Client: My target is a nucleotidyltransferase substrate binding protein from Pseudomonadota, possibly just one domain, and my binder is a nanobody. How does the starting design sit?

Target: MDKIKTDNLRKAQNTFERFRQDMKTDRDQAGAVQAFEFCYELSWKLMKRVLESQGQETGSPKDTFRKAALEKLIDDPEIWFEFQKKRNLTTHTYEQEILKEIVSSFDDFSLEIQRRLERVEELMG

Starting nanobody: EVQLVESGGGLVQAGDSLRLSCTASGRISFFFAMAWFRQAPGKEREFVSVIALSNGKTDYADSVRGRFSISADSAKNTVYLQMNSLKPEDTAVYYCAVAFVLDDDLTTDEEFVRHWGQGTQVTVSS

Modelled complex:
């Protein structure tokens, strides 16, 4: 069984928090969006690795989130479905309305990433 | 869509120097870095060197530190890897990569690579 590591997600989390702390410039906003994208992808892959270590198969991100909720890795898969929608918008951030919609999820995303890290680390301990 | 094209590989003798180039087609945002990885036969791909596009900060794998030097020419959208004092163990396919810069330590890992080049072969004979 492969060891599950959270180091890369924690590094991505730290970078996300650094960029979003002061998003007054287009540059800082773009950095925060890119960090959000990596945090989302690493979180989904982390959940997938945890579920597979428990003998489950996972396919799509949505399948992963449903199974993660059933295994109590996350509280509510609908929150992660919303993050997926925001992640899919990141390819179109040149529009201010799209950028604003993505950024509106950052407070909730920040809390959820921390909860994910804590729960995975508890399982490893 | 960003495409990366490496050049400059070849066959050289131990102790020789070689300079690799990687040119990006398309826009690369400042919060990315350009990096070199390499894969020797039968081994996993490993980090070689990285340069942050925002400030020019560089880092190197311990195995090449002091022998290899990475640099960038932003006007040409090109990064270079100067490889001096080449050894047979440097034999590998060298890959250019665009990677997200995560922290002050200029951390680079395959998980943070957004784009890969096709690779260029470097062979160092004894």
């Amino acid at each position: 069984m492969d060891k599950i590591k959270t180091d890369n997600l924690r590094k991505a989390q730290n970078t996300f928090e650094r960029f979003r702390q002061d998003m007054k410039t287009d540059r800082d906003q773009a950095g925060a969006v890119q960090a959000f994208e990596f945090c989302y992808e690493l979180s989904w892959k982390l959940m997938k690795r945890v579920l597979e270590s428990q003998g489950q198969e996972t396919g799509s991100p949505k399948d992963t989130f449903r199974k993660a909720a059933l295994e109590k890795l996350i509280d509510d898969p609908e929150i992660w479905f919303e993050f997926q929608k925001k992640r899919n918008l990141t390819t179109h951030t040149y529009e201010q309305e799209i950028l604003k919609e993505i950024v509106s999820s950052f407070d909730d995303f920040s809390l959820e990433i921390q909860r994910r890290l804590e729960r995975v680390e508890e399982l490893m301990g | 869509e960003v495409q990366l094209v490496e050049s400059g590989g070849g066959l050289v003798q131990a102790g020789d120097s070689l300079r690799l180039s990687c040119t990006a087609s398309g826009r690369i945002s400042f919060f990315f870095a350009m990096a070199w990885f390499r894969q020797a036969p039968g081994k996993e791909r490993e980090f070689v060197s990285v340069i942050a596009l925002s400030n020019g900060k560089t880092d190197y794998a311990d195995s090449v530190r002091g022998r290899f030097s990475i640099s960038a020419d932003s006007a040409k959208n090109t990064v270079y890897l100067q490889m001096n004092s080449l050894k047979p163990e440097d034999t590998a396919v060298y890959y250019c990569a665009v990677a997200f810069v995560l922290d002050d330590d200029l951390t680079t890992d395959e998980e943070f690579v957004r784009h890969w080049g096709q690779g260029t072969q470097v062979t160092v004979s004894s």

Consultant: All the structures and binding effects I describe are computed, not measured. Numbering runs sequentially along each chain, not by an antibody scheme.

The nanobody lies against a helical surface. In CDR1, Phe30 rests on the target's Arg27, Phe31 on its Phe19, Ala30, Gly31 and Gln34, and Phe32 on Gln34. In CDR3, Phe100 covers the target's Thr15, Gln34, Ala35 and Phe38, while Phe112 meets its Asn8, Phe38 and Leu42. Leu102 and Thr107 lean on the target's Lys11. Glu111 hydrogen-bonds to the target's Asn8, and Arg114 forms a salt bridge with its Glu37.

Client: Does E111M leave predicted binding unchanged?

Consultant: No, it goes down. Glu111 hydrogen-bonds to the target's Asn8 and touches its Leu42. Methionine could suit the leucine but is a poor hydrogen-bond partner, which may explain the drop. The variant has no reliably modelled position on the target, so its contacts are unknown.

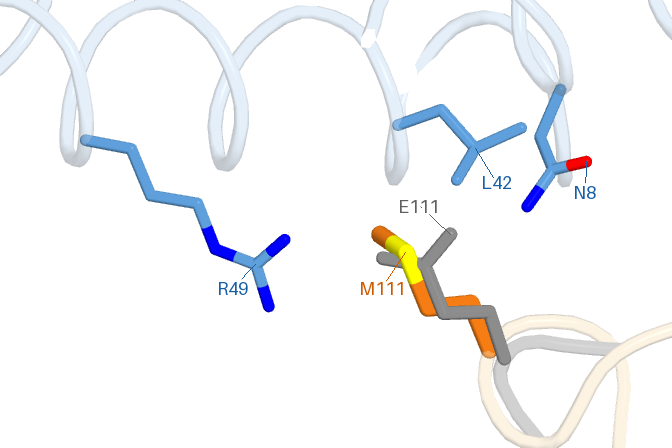
E111M near the target's Asn8, Leu42 and Arg49, with the old side chain gray, the new one orange and target residues blue. Only one of the repeated predictions is pictured each time, with dashes for its possible hydrogen bonds; a bond that most other predictions lack is treated as absent in the text.

Client: Is F31N+F32S expected to enhance or reduce affinity?

Consultant: Neither. Both CDR1 rings go, but Asn31 and nearby Ser29 hydrogen-bond to the target's Gln34, which Ser32 only grazes. The binder's Asp103 also bonds to the target's Thr15. Polar contacts seem to offset the lost packing, and the parent sequence, meaning the best so far, stays.

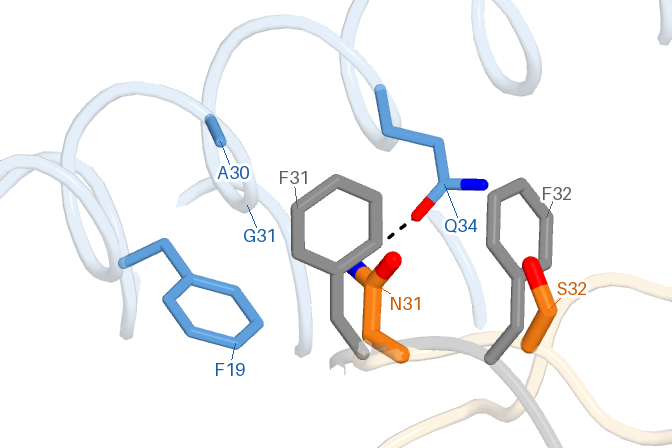
F31N+F32S with the target's Phe19, Ala30, Gly31 and Gln34.

Client: Is F31Y+F32K predicted to be better, worse or the same as the parent sequence?

Consultant: Worse, with no dependable docking. Since both phenylalanines can be replaced, their loss alone is an unlikely cause. The added hydroxyl may crowd the patch by the target's Ala30 and Gly31, or lysine's charge may fit poorly by its Gln34.

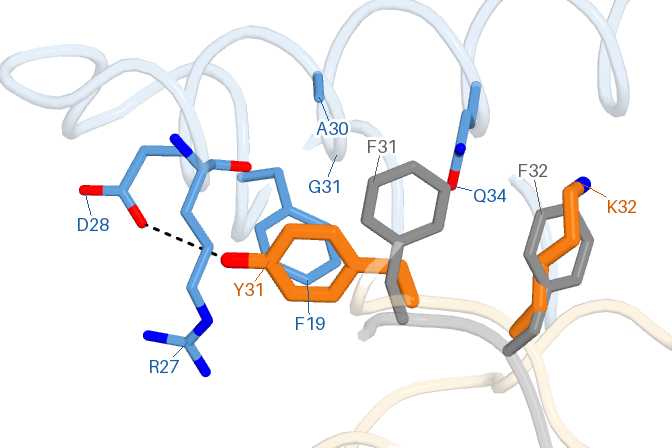
F31Y+F32K with the target's Phe19, Arg27, Ala30, Gly31 and Gln34.

Client: After L102Y+T107I, does the modelled nanobody bind more or less avidly?

Consultant: Less avidly, it seems. Both original CDR3 residues lie against the target's Lys11, and both replacements are larger. Crowding is plausible, but the placement is too uncertain to show it.

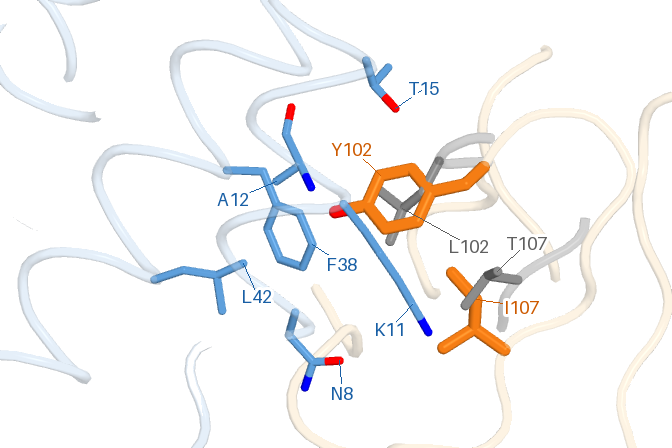
L102Y+T107I with the target's Asn8, Lys11, Ala12 and Thr15.

Client: Is E111D expected to keep, gain or lose binding?

Consultant: Likely to keep it. The shorter acid retains the contacts with the target's Asn8 and Leu42, and adds a salt bridge to its Arg49 without clear benefit. Set beside methionine, this suggests the carboxylate matters more than the length. Glu111 stays.

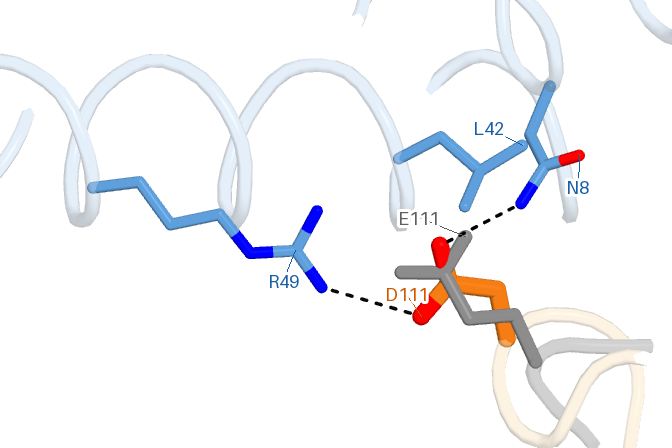
E111D with the target's Asn8, Leu42 and Arg49.

Client: How would V101T change the interaction?

Consultant: It likely wouldn't. Val101 in CDR3 only brushes the target's Thr15, and the similarly sized threonine makes no lasting contact, so little seems at stake. The binder's Phe31 trades the target's Gln34 for Arg27. The mutation is not kept.

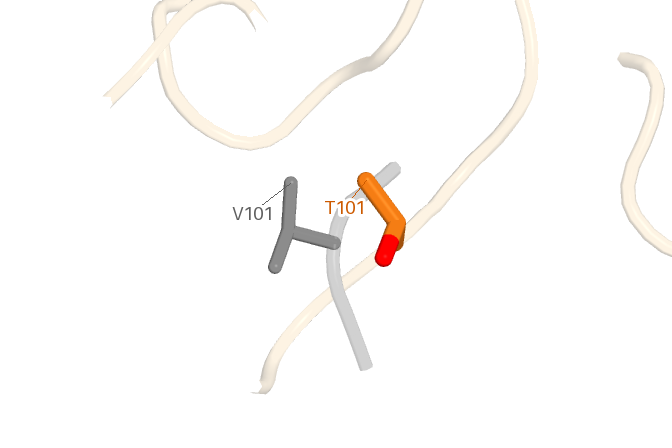
V101T, with no target residue close enough to draw.

Client: Does D103N+R114S leave predicted binding unchanged?

Consultant: No, it falls, and the binding arrangement becomes uncertain. Asp103 only skims the target's Lys11, Thr15 and Arg18, whereas Arg114 pairs with its Glu37. Losing that salt bridge is the likelier cause, though both charges go at once.

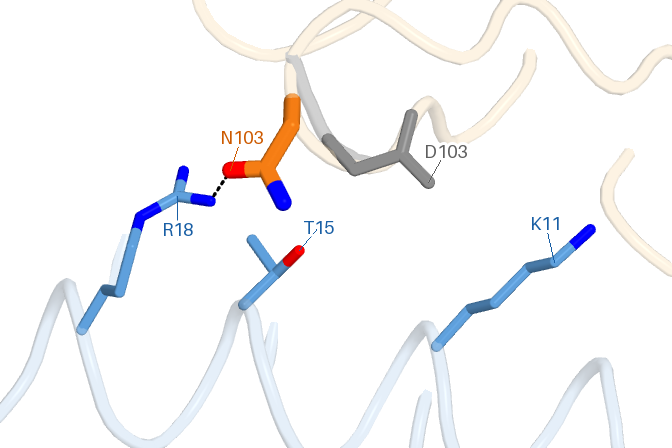
D103N with the target's Lys11, Thr15 and Arg18.

Client: Is L102E+E111M expected to enhance or reduce affinity?

Consultant: Expected to reduce it greatly, leaving no trustworthy pose. E111M alone does less damage, so Glu102 probably adds to it. An acid might look attractive beside the target's Lys11, but leucine's nonpolar contact there seems more useful.

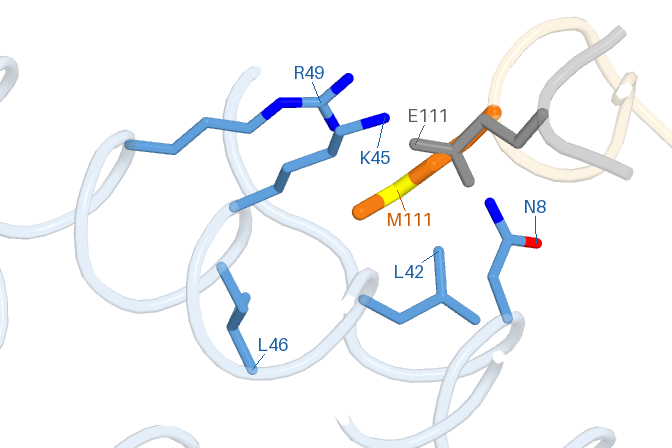
E111M with the target's Asn8, Leu42, Lys45 and Arg49.

Client: Is D109L predicted to be better, worse or the same?

Consultant: Far worse, with no settled placement. Asp109 makes only glancing contact with the target's Asn8, so contacts don't explain a drop this large. The aspartate may support the shape of CDR3, or leucine may be ill suited to a polar spot.

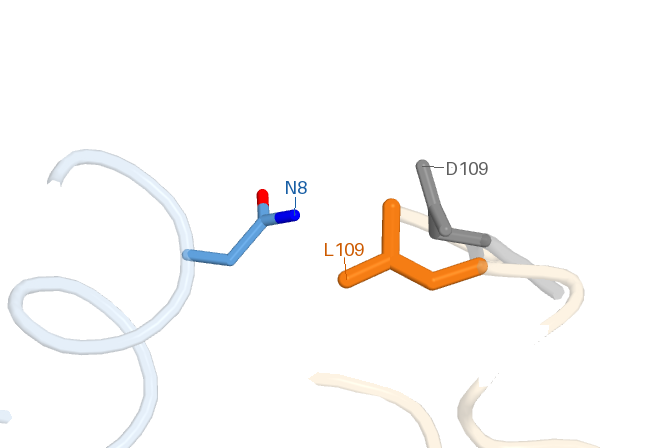
D109L with the target's Asn8.

Client: After R114L, is modelled binding more or less avid?

Consultant: Less avid, it seems, and the docking is unreliable. Leucine cannot replace arginine's salt bridge to the target's Glu37. As a lone mutation, this supports the idea that the binder needs a positive charge here.

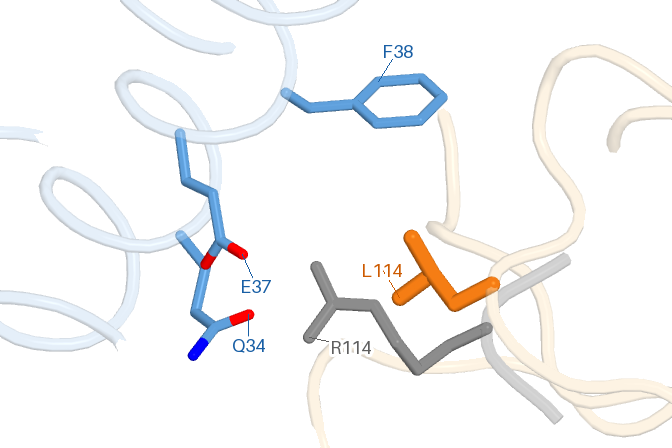
R114L with the target's Gln34, Glu37 and Phe38.

Client: Is T107V expected to keep, gain or lose binding?

Consultant: Likely to keep it. Valine has threonine's shape without the hydroxyl, and no longer holds steady contact with the target's Lys11. That contact appears dispensable. The parent sequence is still the starting design.

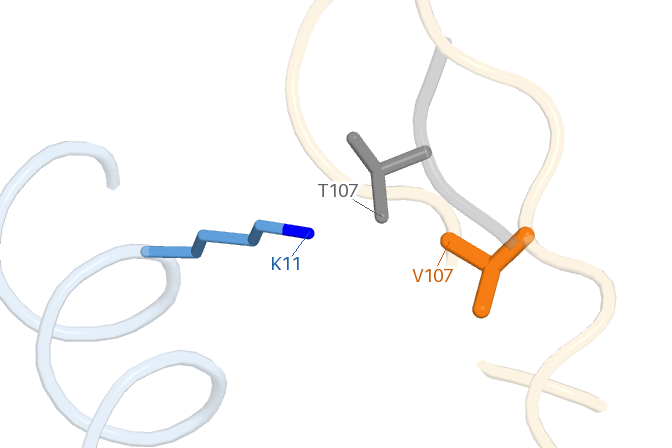
T107V with the target's Lys11.

Client: How would F30D+V101Q change the interaction?

Consultant: It is predicted to strengthen it. Where Phe30 rests against the target's Arg27, Asp30 forms a salt bridge. Gln101, like valine, only brushes the target's Thr15. The binder's Phe31 trades the target's Gln34 for Arg27, and Phe32 reaches its Phe38. The charge pair is the likeliest reason, though neither mutation is isolated. Both enter the parent sequence.

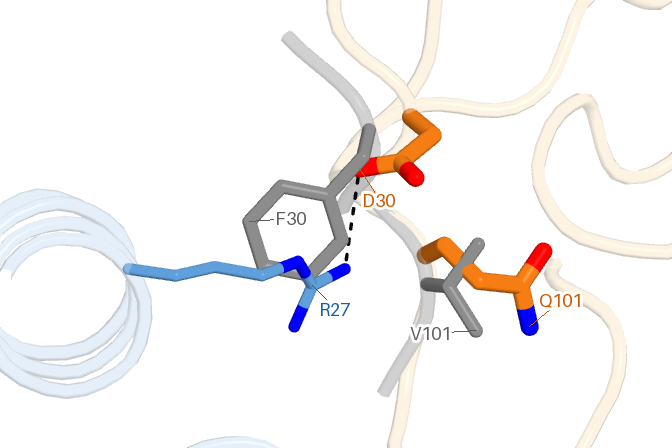
F30D+V101Q with the target's Arg27.

Client: Does D30Y+L53T leave predicted binding unchanged?

Consultant: No, it goes down. Tyr30 puts a ring back against the target's Arg27 at the cost of the salt bridge. Position 53, in CDR2, has no lasting target contact either way, so I suspect the lost charge.

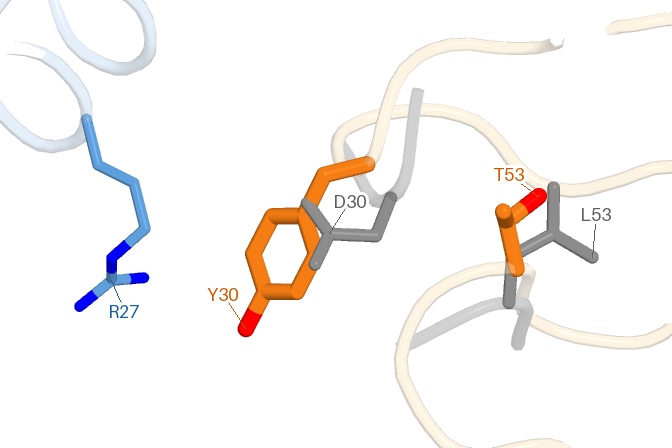
D30Y+L53T with the target's Arg27.

Client: Is L102V expected to enhance or reduce affinity?

Consultant: Expected to enhance it. Valine keeps the contact with the target's Lys11, adds one with Ala12 and makes a backbone hydrogen bond to Thr15, although the binder's Asp103 loses touch with the target's Arg18. A smaller nonpolar side chain may let the loop settle closer, which fits the poorer variants carrying tyrosine or glutamate. Val102 joins the parent sequence.

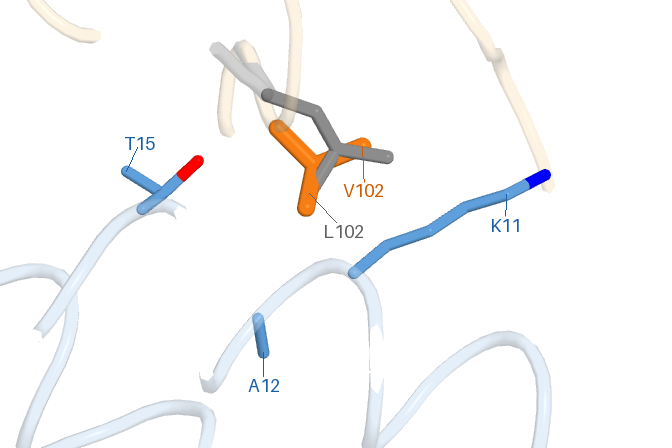
L102V with the target's Lys11, Ala12 and Thr15.

Client: Is F32Y+F112L predicted to be better, worse or the same?

Consultant: Worse. Tyr32 hydrogen-bonds to the target's Gln34 but gives up packing there and at Phe38. Leu112 keeps the target's Asn8 but no longer reaches Leu42. The binder's Arg114 also loses a hydrogen bond to Gln34. New polar links from Asp103 and Thr107 to the target's Lys11 apparently cannot make up for the thinner hydrophobic cover.

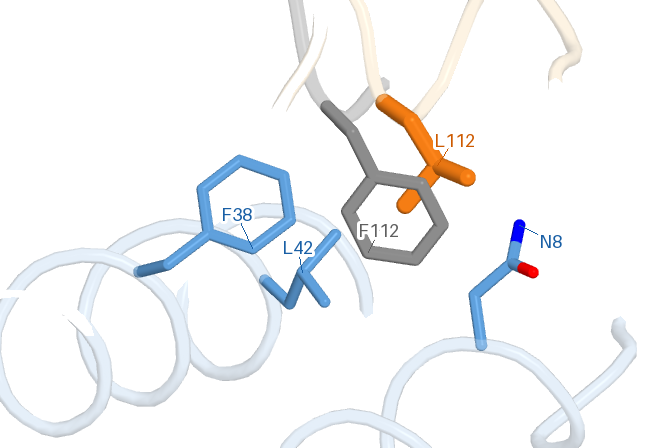
F112L with the target's Asn8, Phe38 and Leu42.

Client: After D30S+T107Y, is modelled binding more or less avid?

Consultant: Much less avid, it seems. Ser30 loses the salt bridge to the target's Arg27, and Tyr107 leaves its Lys11 to hydrogen-bond with Thr15. The binder's Val102, Phe112 and Arg114 lose contacts with the target's Lys11, Leu42 and Gln34, respectively. The bulky ring may displace CDR3, compounding the lost charge.

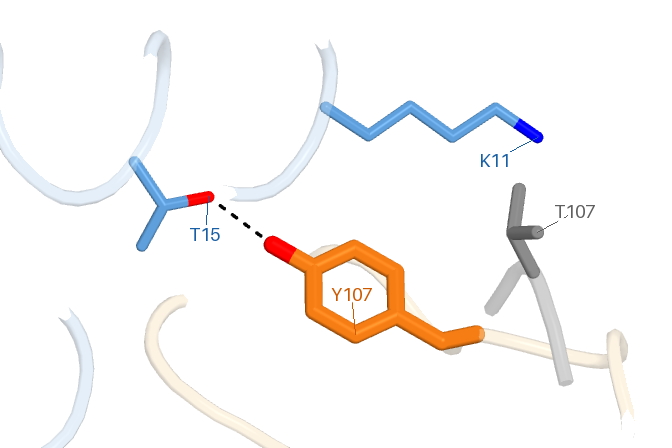
T107Y with the target's Lys11 and Thr15.

Client: Is D103N+D109R expected to keep, gain or lose binding?

Consultant: Likely to lose a great deal. In the current parent sequence, Asp109 hydrogen-bonds to the target's Asn8. Arg109 keeps that bond and pairs with the target's Asp7, but brings positive charge close to its Lys11, while Asn103 loses a faint contact with that lysine. Repulsion may contribute, but uncharged leucine at 109 also fares badly, so losing the aspartate itself may matter most.

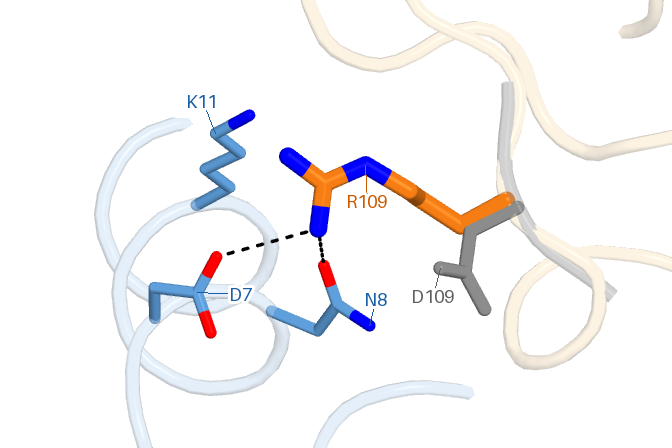
D109R with the target's Asp7, Asn8 and Lys11.

Client: How would S29Y+R114K change the interaction?

Consultant: It is predicted to strengthen it. Ser29 has no lasting contact, whereas Tyr29 lies against the target's Arg27 and Ala30. Lys114 preserves the salt bridge to the target's Glu37 and the hydrogen bond to Gln34, packing against Gln34 instead of Phe38. The binder's Phe100 gains the target's Phe19 and Asp103 gains its Lys11, while Phe32 loses Phe38. Added CDR1 surface with the charge pair intact plausibly explains the gain, though the credit cannot be divided. Both mutations are kept.

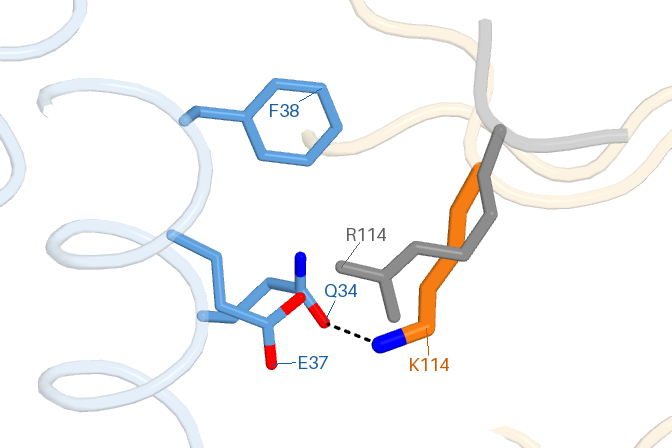
S29Y+R114K is represented by its R114K mutation, with the target's Gln34, Glu37 and Phe38.

Client: Which design comes out best overall?

Consultant: That one, carrying S29Y+F30D+V101Q+L102V+R114K. It is predicted to bind far better than the start, with a confidently modelled interface.

Final nanobody: EVQLVESGGGLVQAGDSLRLSCTASGRIYDFFAMAWFRQAPGKEREFVSVIALSNGKTDYADSVRGRFSISADSAKNTVYLQMNSLKPEDTAVYYCAVAFQVDDDLTTDEEFVKHWGQGTQVTVSS

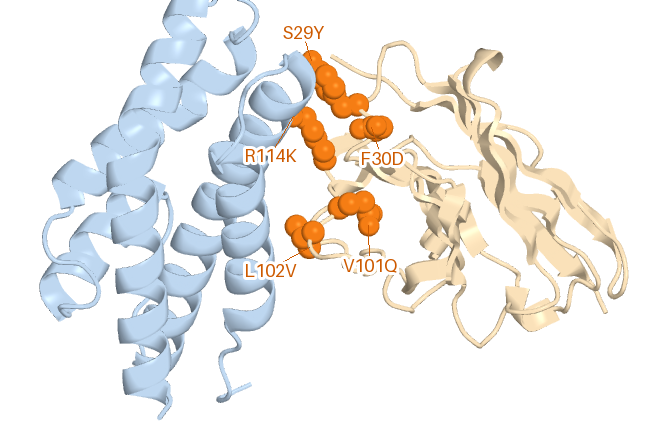
The final complex, with the target pale blue, the binder pale orange and side chains that differ from the start as orange spheres.

Client: What does this target want from a binder?

Consultant: The predictions favor an aromatic core with matched charges around it. The binder's Phe31, Phe100 and Phe112 cover the target's Phe19, Ala35, Phe38 and Leu42. Phe100 is never varied, so its importance is inferred from contacts, and positions 31 and 32 also tolerate a small polar pair.

Around that core, they favor aspartate at binder position 30 facing the target's Arg27, with tyrosine at 29 alongside, and lysine or arginine at 114 facing its Glu37. Near the target's Asn8, they favor aspartate at 109 and either acid at 111. Beside its Lys11, compact valine does best at 102, while 101 and 107 tolerate conservative changes.

They disfavor hydrophobic replacements at 109, 111 and 114. On the weaker evidence of paired mutations, they also disfavor losing the acid at 30, bulk at 102 or 107, an acid at 102, a positive charge at 109 and a smaller side chain at 112.